The target is a nucleotidyltransferase family protein from Rhodothermaceae.

Target sequence: MPTHNSITGMPRLQPEVQHALAFTRQWLQRAYGERLHHLILYGSQARGEAHAESDVDLILVLQGPVDIATELKRLTVLKLELLDRFGRYVSFQPVDVHTFQDTSHPFFRNVHAEGISLL

Starting nanobody, numbered sequentially along the chain: QVQLVESGGGLVQAGGSLRLSCAASGSTFRVVREGWYRQAPGKERELVAAIRMNGIINYADSVKGRFTISRDNAKNTVYLQMNSLKPEDTAVYYCNFMFVRVVGGLLERHSYWGKGTPVTVSS

Backbone model:
């Protein structure tokens, strides 16, 4: 799975998506610190198939136990800021490291094949 | 529930102009995106213009320079000014509003469509 440390250098993404991802990465690094294991871009943005109205789909891979509802509620303020600043709807799937590494699930198998790590 | 009402369509000669309006009524929601789409007979619905919450505007290549989308937040209304109309602009025009709201601490996204307003451009 390719890793891109410079989001603004990704040629397939619209500028507002690049800026939204940079903002998101910085926000998550501050909010989660060492618990943040990976941030993975997937879906149409990662495949280079996004159109002007496409969402931005992210997997948030965290160390230790993950309560999905708790993390989604925490992320609501970020999602609203991303809409306000960049006009983009960003979806998050919070997941623990063990679940993300389980390639027997078709979804995670596709993410490992097509996803782009942003850390 | 949100209701969307389009108006301003009709018959116009090539080179003419029309202004479409789409008014939203119903429950209060935070609007993320307003857009205009069109569907000609035998074709799929396509984006014409969209304006996002942060003011970013996107146009289809076929209408750039001729069409202008704008918004009046006080009236919950989005407009499409269509100038230099061509016969190939003939279609039913639909508005679309995308909304978000927070329910139980989670962000929900919803999308609503108008019933459409026909536009016919004669040569």
């Amino acid at each position: 799975m390719p890793t891109h440390n410079s989001i603004t250098g990704m040629p397939r993404l619209q500028p507002e998506v690049q800026h939204a991802l940079a903002f998101t990465r910085q926000w998550l690094q501050r909010a989660y610190g060492e618990r943040l294991h990976h941030l993975i871009l997937y879906g149409s943005q990662a495949r280079g198939e996004a159109h002007a109205e496409s969402d931005v789909d992210l997997i948030l891979v965290l160390q230790g136990p993950v309560d999905i509802a708790t993390e989604l509620k925490r992320l609501t303020v970020l999602k609203l800021e991303l809409l306000d600043r960049f006009g983009r709807y960003v979806s998050f799937q919070p997941v623990d490291v063990h679940t993300f590494q389980d390639t027997s699930h078709p979804f995670f198998r596709n993410v490992h094949a097509e996803g782009i790590s942003l850390l | 529930q949100v209701q969307l009402v389009e108006s301003g369509g009709g018959l116009v000669q090539a080179g003419g102009s029309l202004r479409l309006s789409c008014a939203a009524s119903g429950s209060t929601f935070r609007v993320v995106r307003e857009g205009w789409y069109r569907q000609a007979p035998g074709k799929e619905r396509e984006l014409v213009a969209a304006i996002r919450m942060n003011g970013i505007i996107n146009y289809a290549d076929s209408v750039k320079g001729r069409f202008t989308i704008s918004r009046d937040n006080a009236k919950n209304t989005v407009y499409l000014q269509m100038n230099s109309l061509k016969p190939e602009d003939t279609a039913v025009y639909y508005c679309n509003f995308m909304f978000v709201r927070v329910v139980g601490g989670l962000l929900e996204r919803h999308s609503y469509w108008g019933k459409g307003t026909p536009v016919t451009v004669s040569s």

Every structure and effect described here comes from a model's predictions rather than from measurement.

What happens when the nanobody's CDR3 takes three swaps: glycine 104 to asparagine, leucine 107 to threonine and arginine 109 to methionine?

Result: The variant is less likely to bind, by the model. Thr107 hydrogen-bonds to the target's Lys79 and Tyr89 but gives up leucine's hydrophobic contact with Leu80. Uncharged Met109 loses the salt bridge to the target's Asp55, while position 104 only grazes its Lys73 either way. Either loss could be responsible.

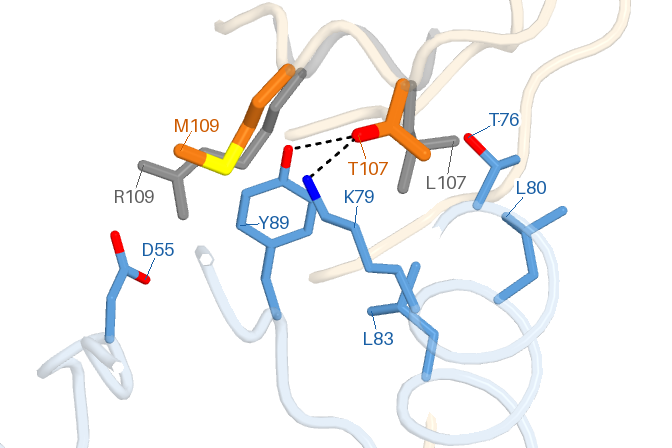
Leucine 107 to threonine and arginine 109 to methionine near the target's Asp55, Lys79, Leu80 and Tyr89, with old side chains gray, new ones orange and target residues blue. Throughout, dashed lines are the polar contacts of just the one model drawn; the text counts only contacts that most of the models share.

What if leucine 107 to threonine comes instead with valine 102 to methionine and glycine 105 to glutamate, also in CDR3?

Result: Predicted binding becomes far less likely. Met102 and Glu105 preserve contacts with the target's Thr76, and Glu105 reaches its Lys73. Thr107 again trades hydrophobic packing for hydrogen bonds, apparently a poor exchange, and the binder's Arg52 loses its salt bridge to the target's Glu53.

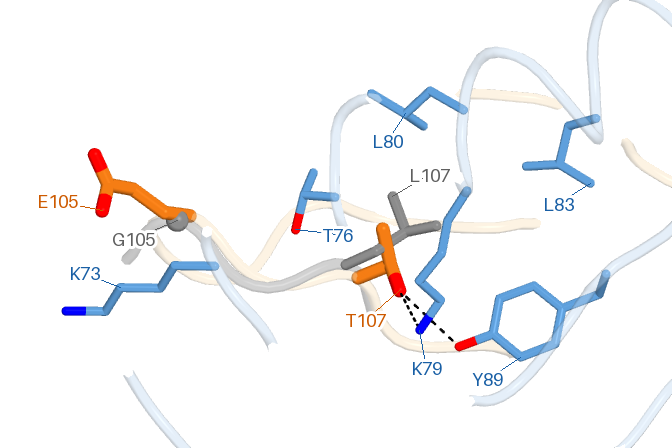
Leucine 107 to threonine and glycine 105 to glutamate beside the target's Lys73, Thr76, Lys79 and Tyr89.

How does the design fare with methionine 53 to isoleucine and isoleucine 56 to arginine in CDR2, plus methionine 98 to glutamine in CDR3?

Result: The model rates it more likely to bind, and it becomes the running best. Where Ile56 only brushed the target's Phe86, Arg56 forms a salt bridge with its Glu16. Ile53 touches the target's Leu83 more lightly than methionine did, and position 98 makes no lasting contact. The new charge pair may help, but no swap is isolated.

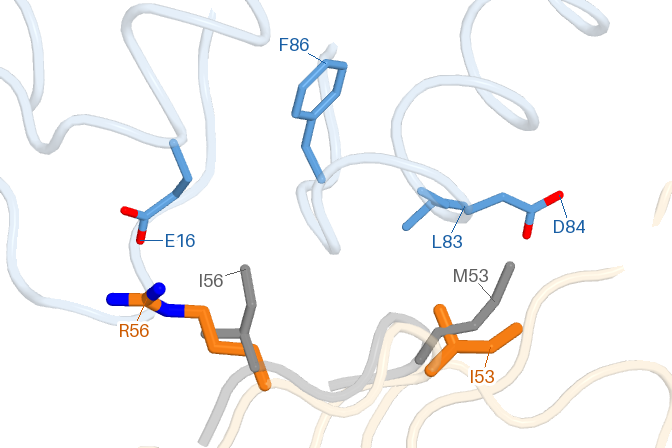
Methionine 53 to isoleucine and isoleucine 56 to arginine with the target's Glu16, Leu83, Asp84 and Phe86.

What follows from arginine 52 to phenylalanine, asparagine 54 to glycine and arginine 56 to glycine, all in CDR2?

Result: The modelled chance of binding falls sharply. Arg52 had formed salt bridges with the target's Glu16 and Glu53 and hydrogen bonds to the backbone of its Ala52 and Gly87. Phenylalanine can do neither and simply rests against Glu53. The glycines also surrender contacts with the target's Phe86 and Glu16.

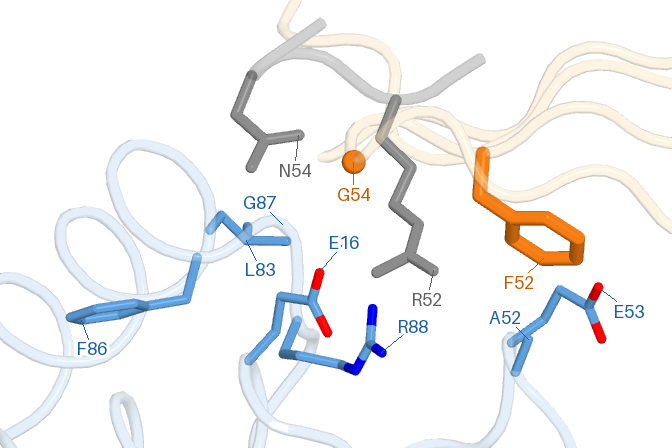
Arginine 52 to phenylalanine and asparagine 54 to glycine among the target's Glu16, Ala52, Glu53, Phe86 and Gly87.

What about arginine 56 to lysine in CDR2, with leucine 106 to phenylalanine and leucine 107 to alanine in CDR3?

Result: This variant is predicted to be less likely to bind. Lys56 keeps the salt bridge to the target's Glu16, and Phe106 adds its Ala69 to contacts with Leu72 and Lys73. Ala107 is too short to reach the target's Leu80, making it the likeliest cause.

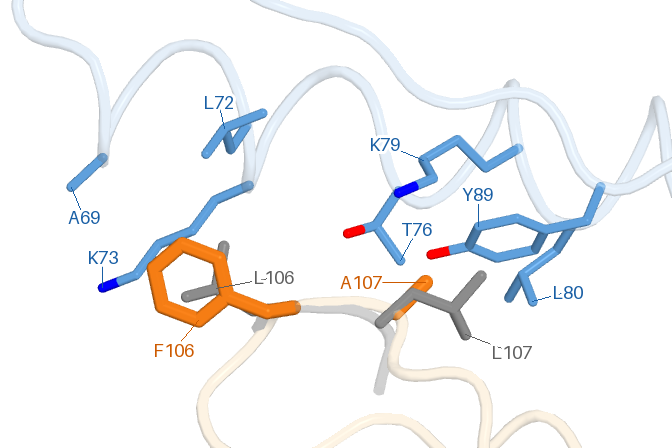
Leucine 106 to phenylalanine and leucine 107 to alanine along the target's Ala69, Leu72, Lys73, Lys79 and Leu80.

How does CDR3 respond to leucine 106 to phenylalanine, leucine 107 to arginine and arginine 109 to glutamate?

Result: Binding is far less likely, by the model, which cannot place the nanobody reliably. With no new contacts to read, charge offers a possible explanation: Arg107 would sit beside the target's positive Lys79, and Glu109 would face its negative Asp55.

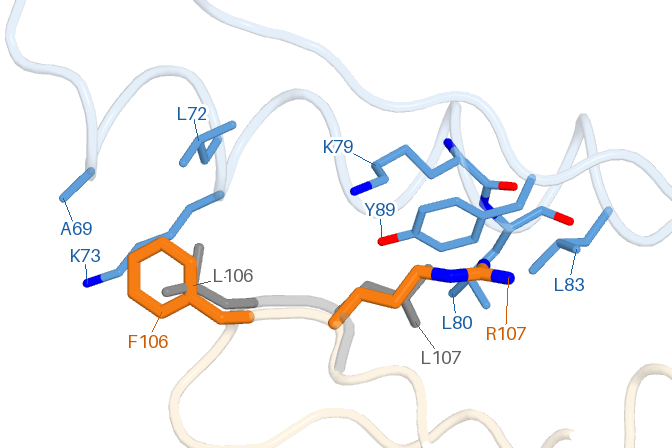
Leucine 107 to arginine and leucine 106 to phenylalanine, laid onto the earlier design's pose near the target's Leu72, Lys73, Lys79 and Leu80.

What comes of arginine 30 to leucine in CDR1, with arginine 52 to proline and asparagine 58 to serine in CDR2?

Result: The variant is much less likely to bind in the prediction. Leu30 loses a salt bridge to the target's Asp84, and Ser58 draws back from its Ala52. Pro52 cannot donate hydrogen bonds and only skims the target's Gly87. All three swaps remove contacts, so the blame may be shared.

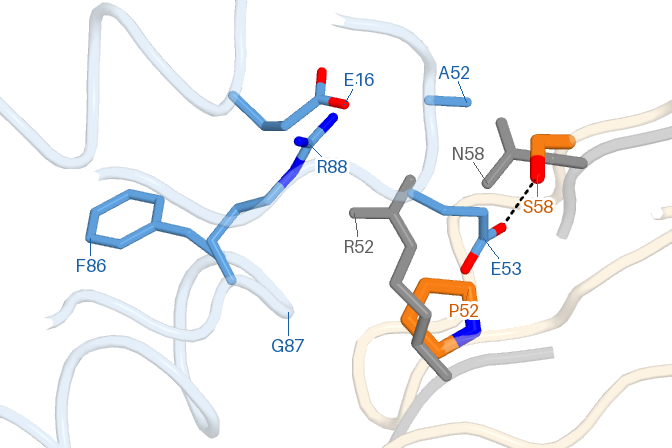
Arginine 52 to proline and asparagine 58 to serine near the target's Glu16, Ala52, Glu53 and Gly87.

What does leucine 106 to proline do alone in CDR3?

Result: It makes binding far less likely, by the model. Pro106 still meets the target's Leu72 but loses Lys73, and the binder's Val102 and Gly105 both let go of the target's Thr76. Although Leu107 picks up Thr76, proline's rigid backbone probably distorts the loop.

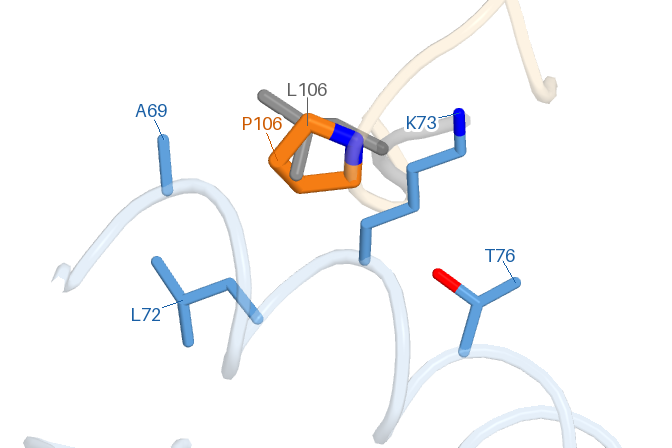
Leucine 106 to proline against the target's Leu72, Lys73 and Thr76.

And arginine 33 to tyrosine, alone in CDR1?

Result: The model finds the variant more likely to bind, so it is the new running best. Tyr33 lies against the target's Glu53 without arginine's salt bridge, and the binder's Asn54 gains contact with the target's Gly87. Arg52 also loses its salt bridge to the target's Glu16. The ring may fit this surface better, though the contacts do not clearly explain the gain.

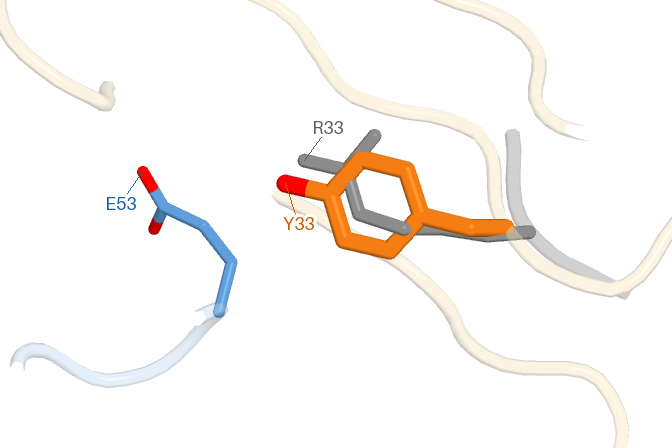
Arginine 33 to tyrosine beside the target's Glu53.

What happens with tyrosine 33 to leucine in CDR1, isoleucine 53 to threonine in CDR2 and leucine 107 to serine in CDR3?

Result: The predicted likelihood of binding drops steeply. Leu33 still contacts the target's Glu53, and Thr53, like isoleucine, only brushes its Leu83. Ser107 hydrogen-bonds to the target's Lys79 and Tyr89 but abandons Leu80, again suggesting that polar bonds cannot replace leucine's packing.

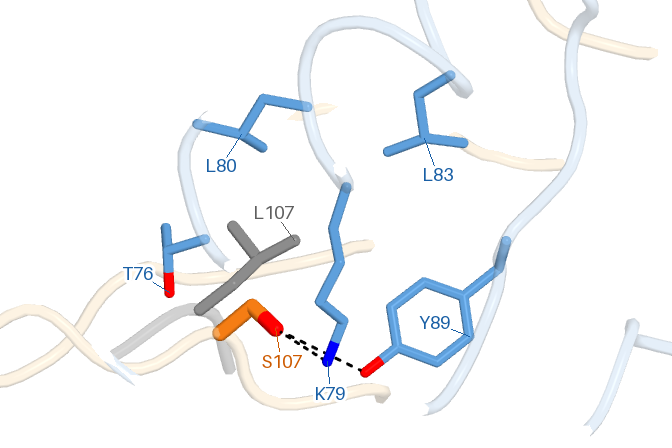
Leucine 107 to serine near the target's Lys79, Leu80 and Tyr89.

How does CDR2 take arginine 52 to tryptophan, isoleucine 53 to lysine and arginine 56 to isoleucine?

Result: By the model, this variant is less likely to bind. Trp52 leans on the target's Gly87 and Tyr89 but loses arginine's hydrogen bonds to the target backbone, a plausible cost. Lys53 only grazes the target's Asp84, and Ile56 touches its Glu16 without a salt bridge.

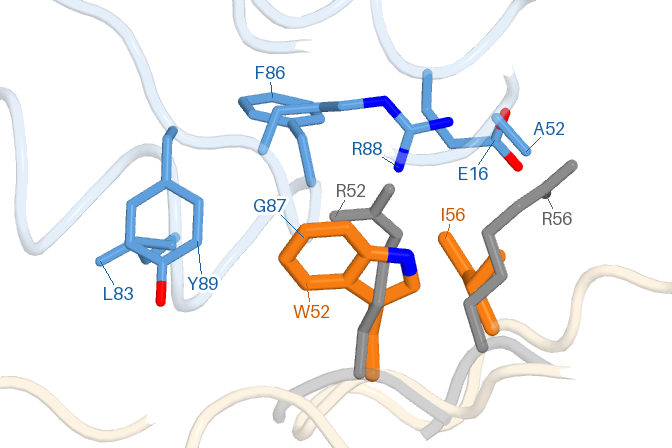
Arginine 52 to tryptophan and arginine 56 to isoleucine with the target's Glu16, Ala52, Gly87 and Tyr89.

What of isoleucine 53 to valine in CDR2, with glycine 105 to valine and arginine 109 to glycine in CDR3?

Result: The model makes binding much less likely and settles on no trustworthy arrangement. Gly109 cannot pair with the target's Asp55, and branched Val105 may strain the backbone where glycine bonded to the target's Thr76. Both explanations remain conjecture.

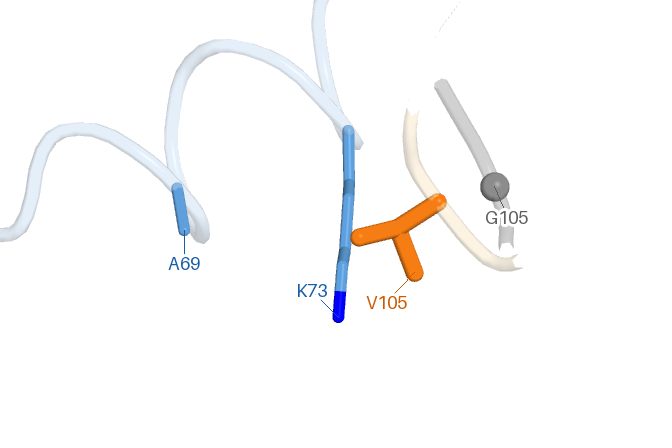
Glycine 105 to valine, laid onto the earlier design's pose near the target's Ala69 and Lys73.

What if arginine 56 to serine in CDR2 joins arginine 109 to lysine and serine 111 to threonine in CDR3?

Result: This variant is more likely to bind, by the model, and takes over as the running best. Lys109 keeps both the salt bridge to the target's Asp55 and the contact with its Tyr89. Ser56 gives up the salt bridge to the target's Glu16, which therefore seems dispensable, and Thr111 makes no lasting contact. The binder's Tyr33 and Leu47 now meet the target's Ala52, and Gln98 bonds to the backbone of its Glu53, so the gain may reflect a shift in fit.

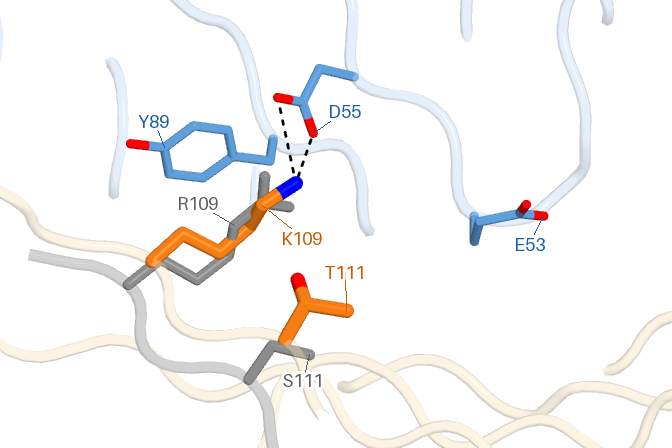
Arginine 109 to lysine and serine 111 to threonine near the target's Glu53, Asp55 and Tyr89.

What does leucine 106 to phenylalanine do by itself in CDR3?

Result: The predicted chance of binding is about the same, and leucine stays. The ring keeps the target's Leu72 and Lys73 and adds Ala69 without evident benefit. This suggests that the accompanying swaps caused the losses in the earlier Phe106 variants.

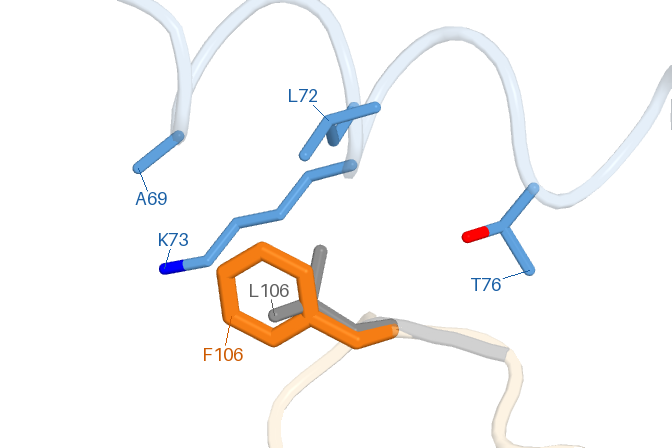
Leucine 106 to phenylalanine beside the target's Ala69, Leu72 and Lys73.

How about isoleucine 53 to serine and serine 56 to isoleucine in CDR2, with arginine 101 to serine in CDR3?

Result: Binding becomes less likely in the model. Ser53 keeps contact with the target's Leu83 and adds a hydrogen bond to its backbone, while Ile56 and Ser101 make no lasting contact. The binder's Arg52 stops resting on the target's Gly87, but the cause is unclear.

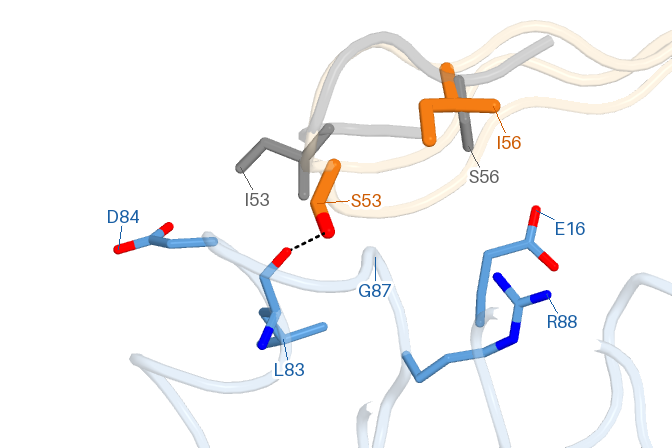
Isoleucine 53 to serine and serine 56 to isoleucine near the target's Glu16, Leu83 and Gly87.

What is the effect of glutamate 108 to lysine in CDR3?

Result: The model sees essentially no difference, and glutamate stays. Either side chain only skims the target's Tyr89, which probably explains why reversing the charge matters so little.

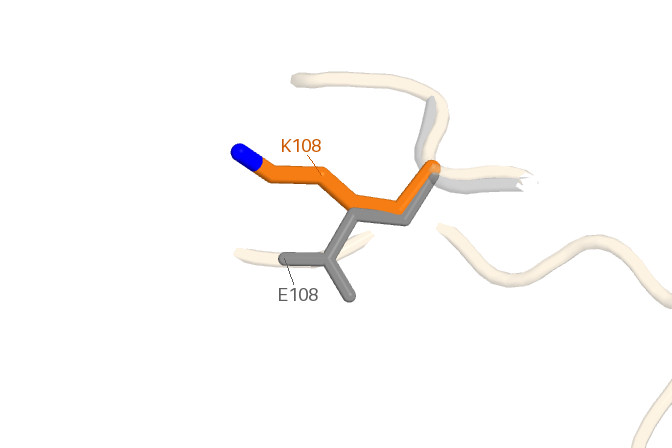
Glutamate 108 to lysine, with no target residue close enough to be drawn.

The best design overall carries Tyr33, Ile53, Ser56, Gln98, Lys109 and Thr111. It is predicted to be far more likely to bind than the start, with a confidently modelled interface.

Final sequence: QVQLVESGGGLVQAGGSLRLSCAASGSTFRVVYEGWYRQAPGKERELVAAIRINGSINYADSVKGRFTISRDNAKNTVYLQMNSLKPEDTAVYYCNFQFVRVVGGLLEKHTYWGKGTPVTVSS

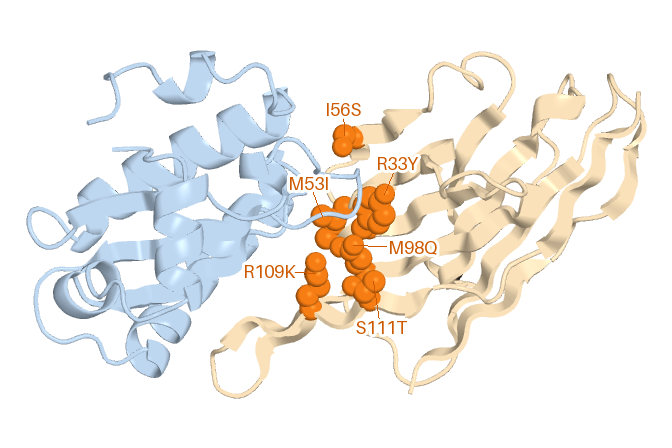
The whole final complex, with the target pale blue, the binder pale orange and side chains that differ from the start as orange spheres.

The predictions favor hydrophobic contact along the target's helical surface. That means leucine at binder position 107 against the target's Lys79 and Leu80, leucine or phenylalanine at 106 against its Leu72 and Lys73, and the binder's Val32, Ile53 and Val100 around its Leu83. On the target's loops, they favor a positive side chain at 109 for Asp55, arginine at 52 to bond with the backbone of Ala52 and Gly87, and tyrosine at 33 against Ala52 and Glu53. Binder position 108 tolerates either charge, and 56 needs no salt bridge.

The predictions disfavor proline at 106 and variants that put small, polar or charged residues at 107, remove the positive charge at 109, or replace Arg52 or Gly105. Of these, only the proline is tested alone, so the rest are inferences from combined swaps.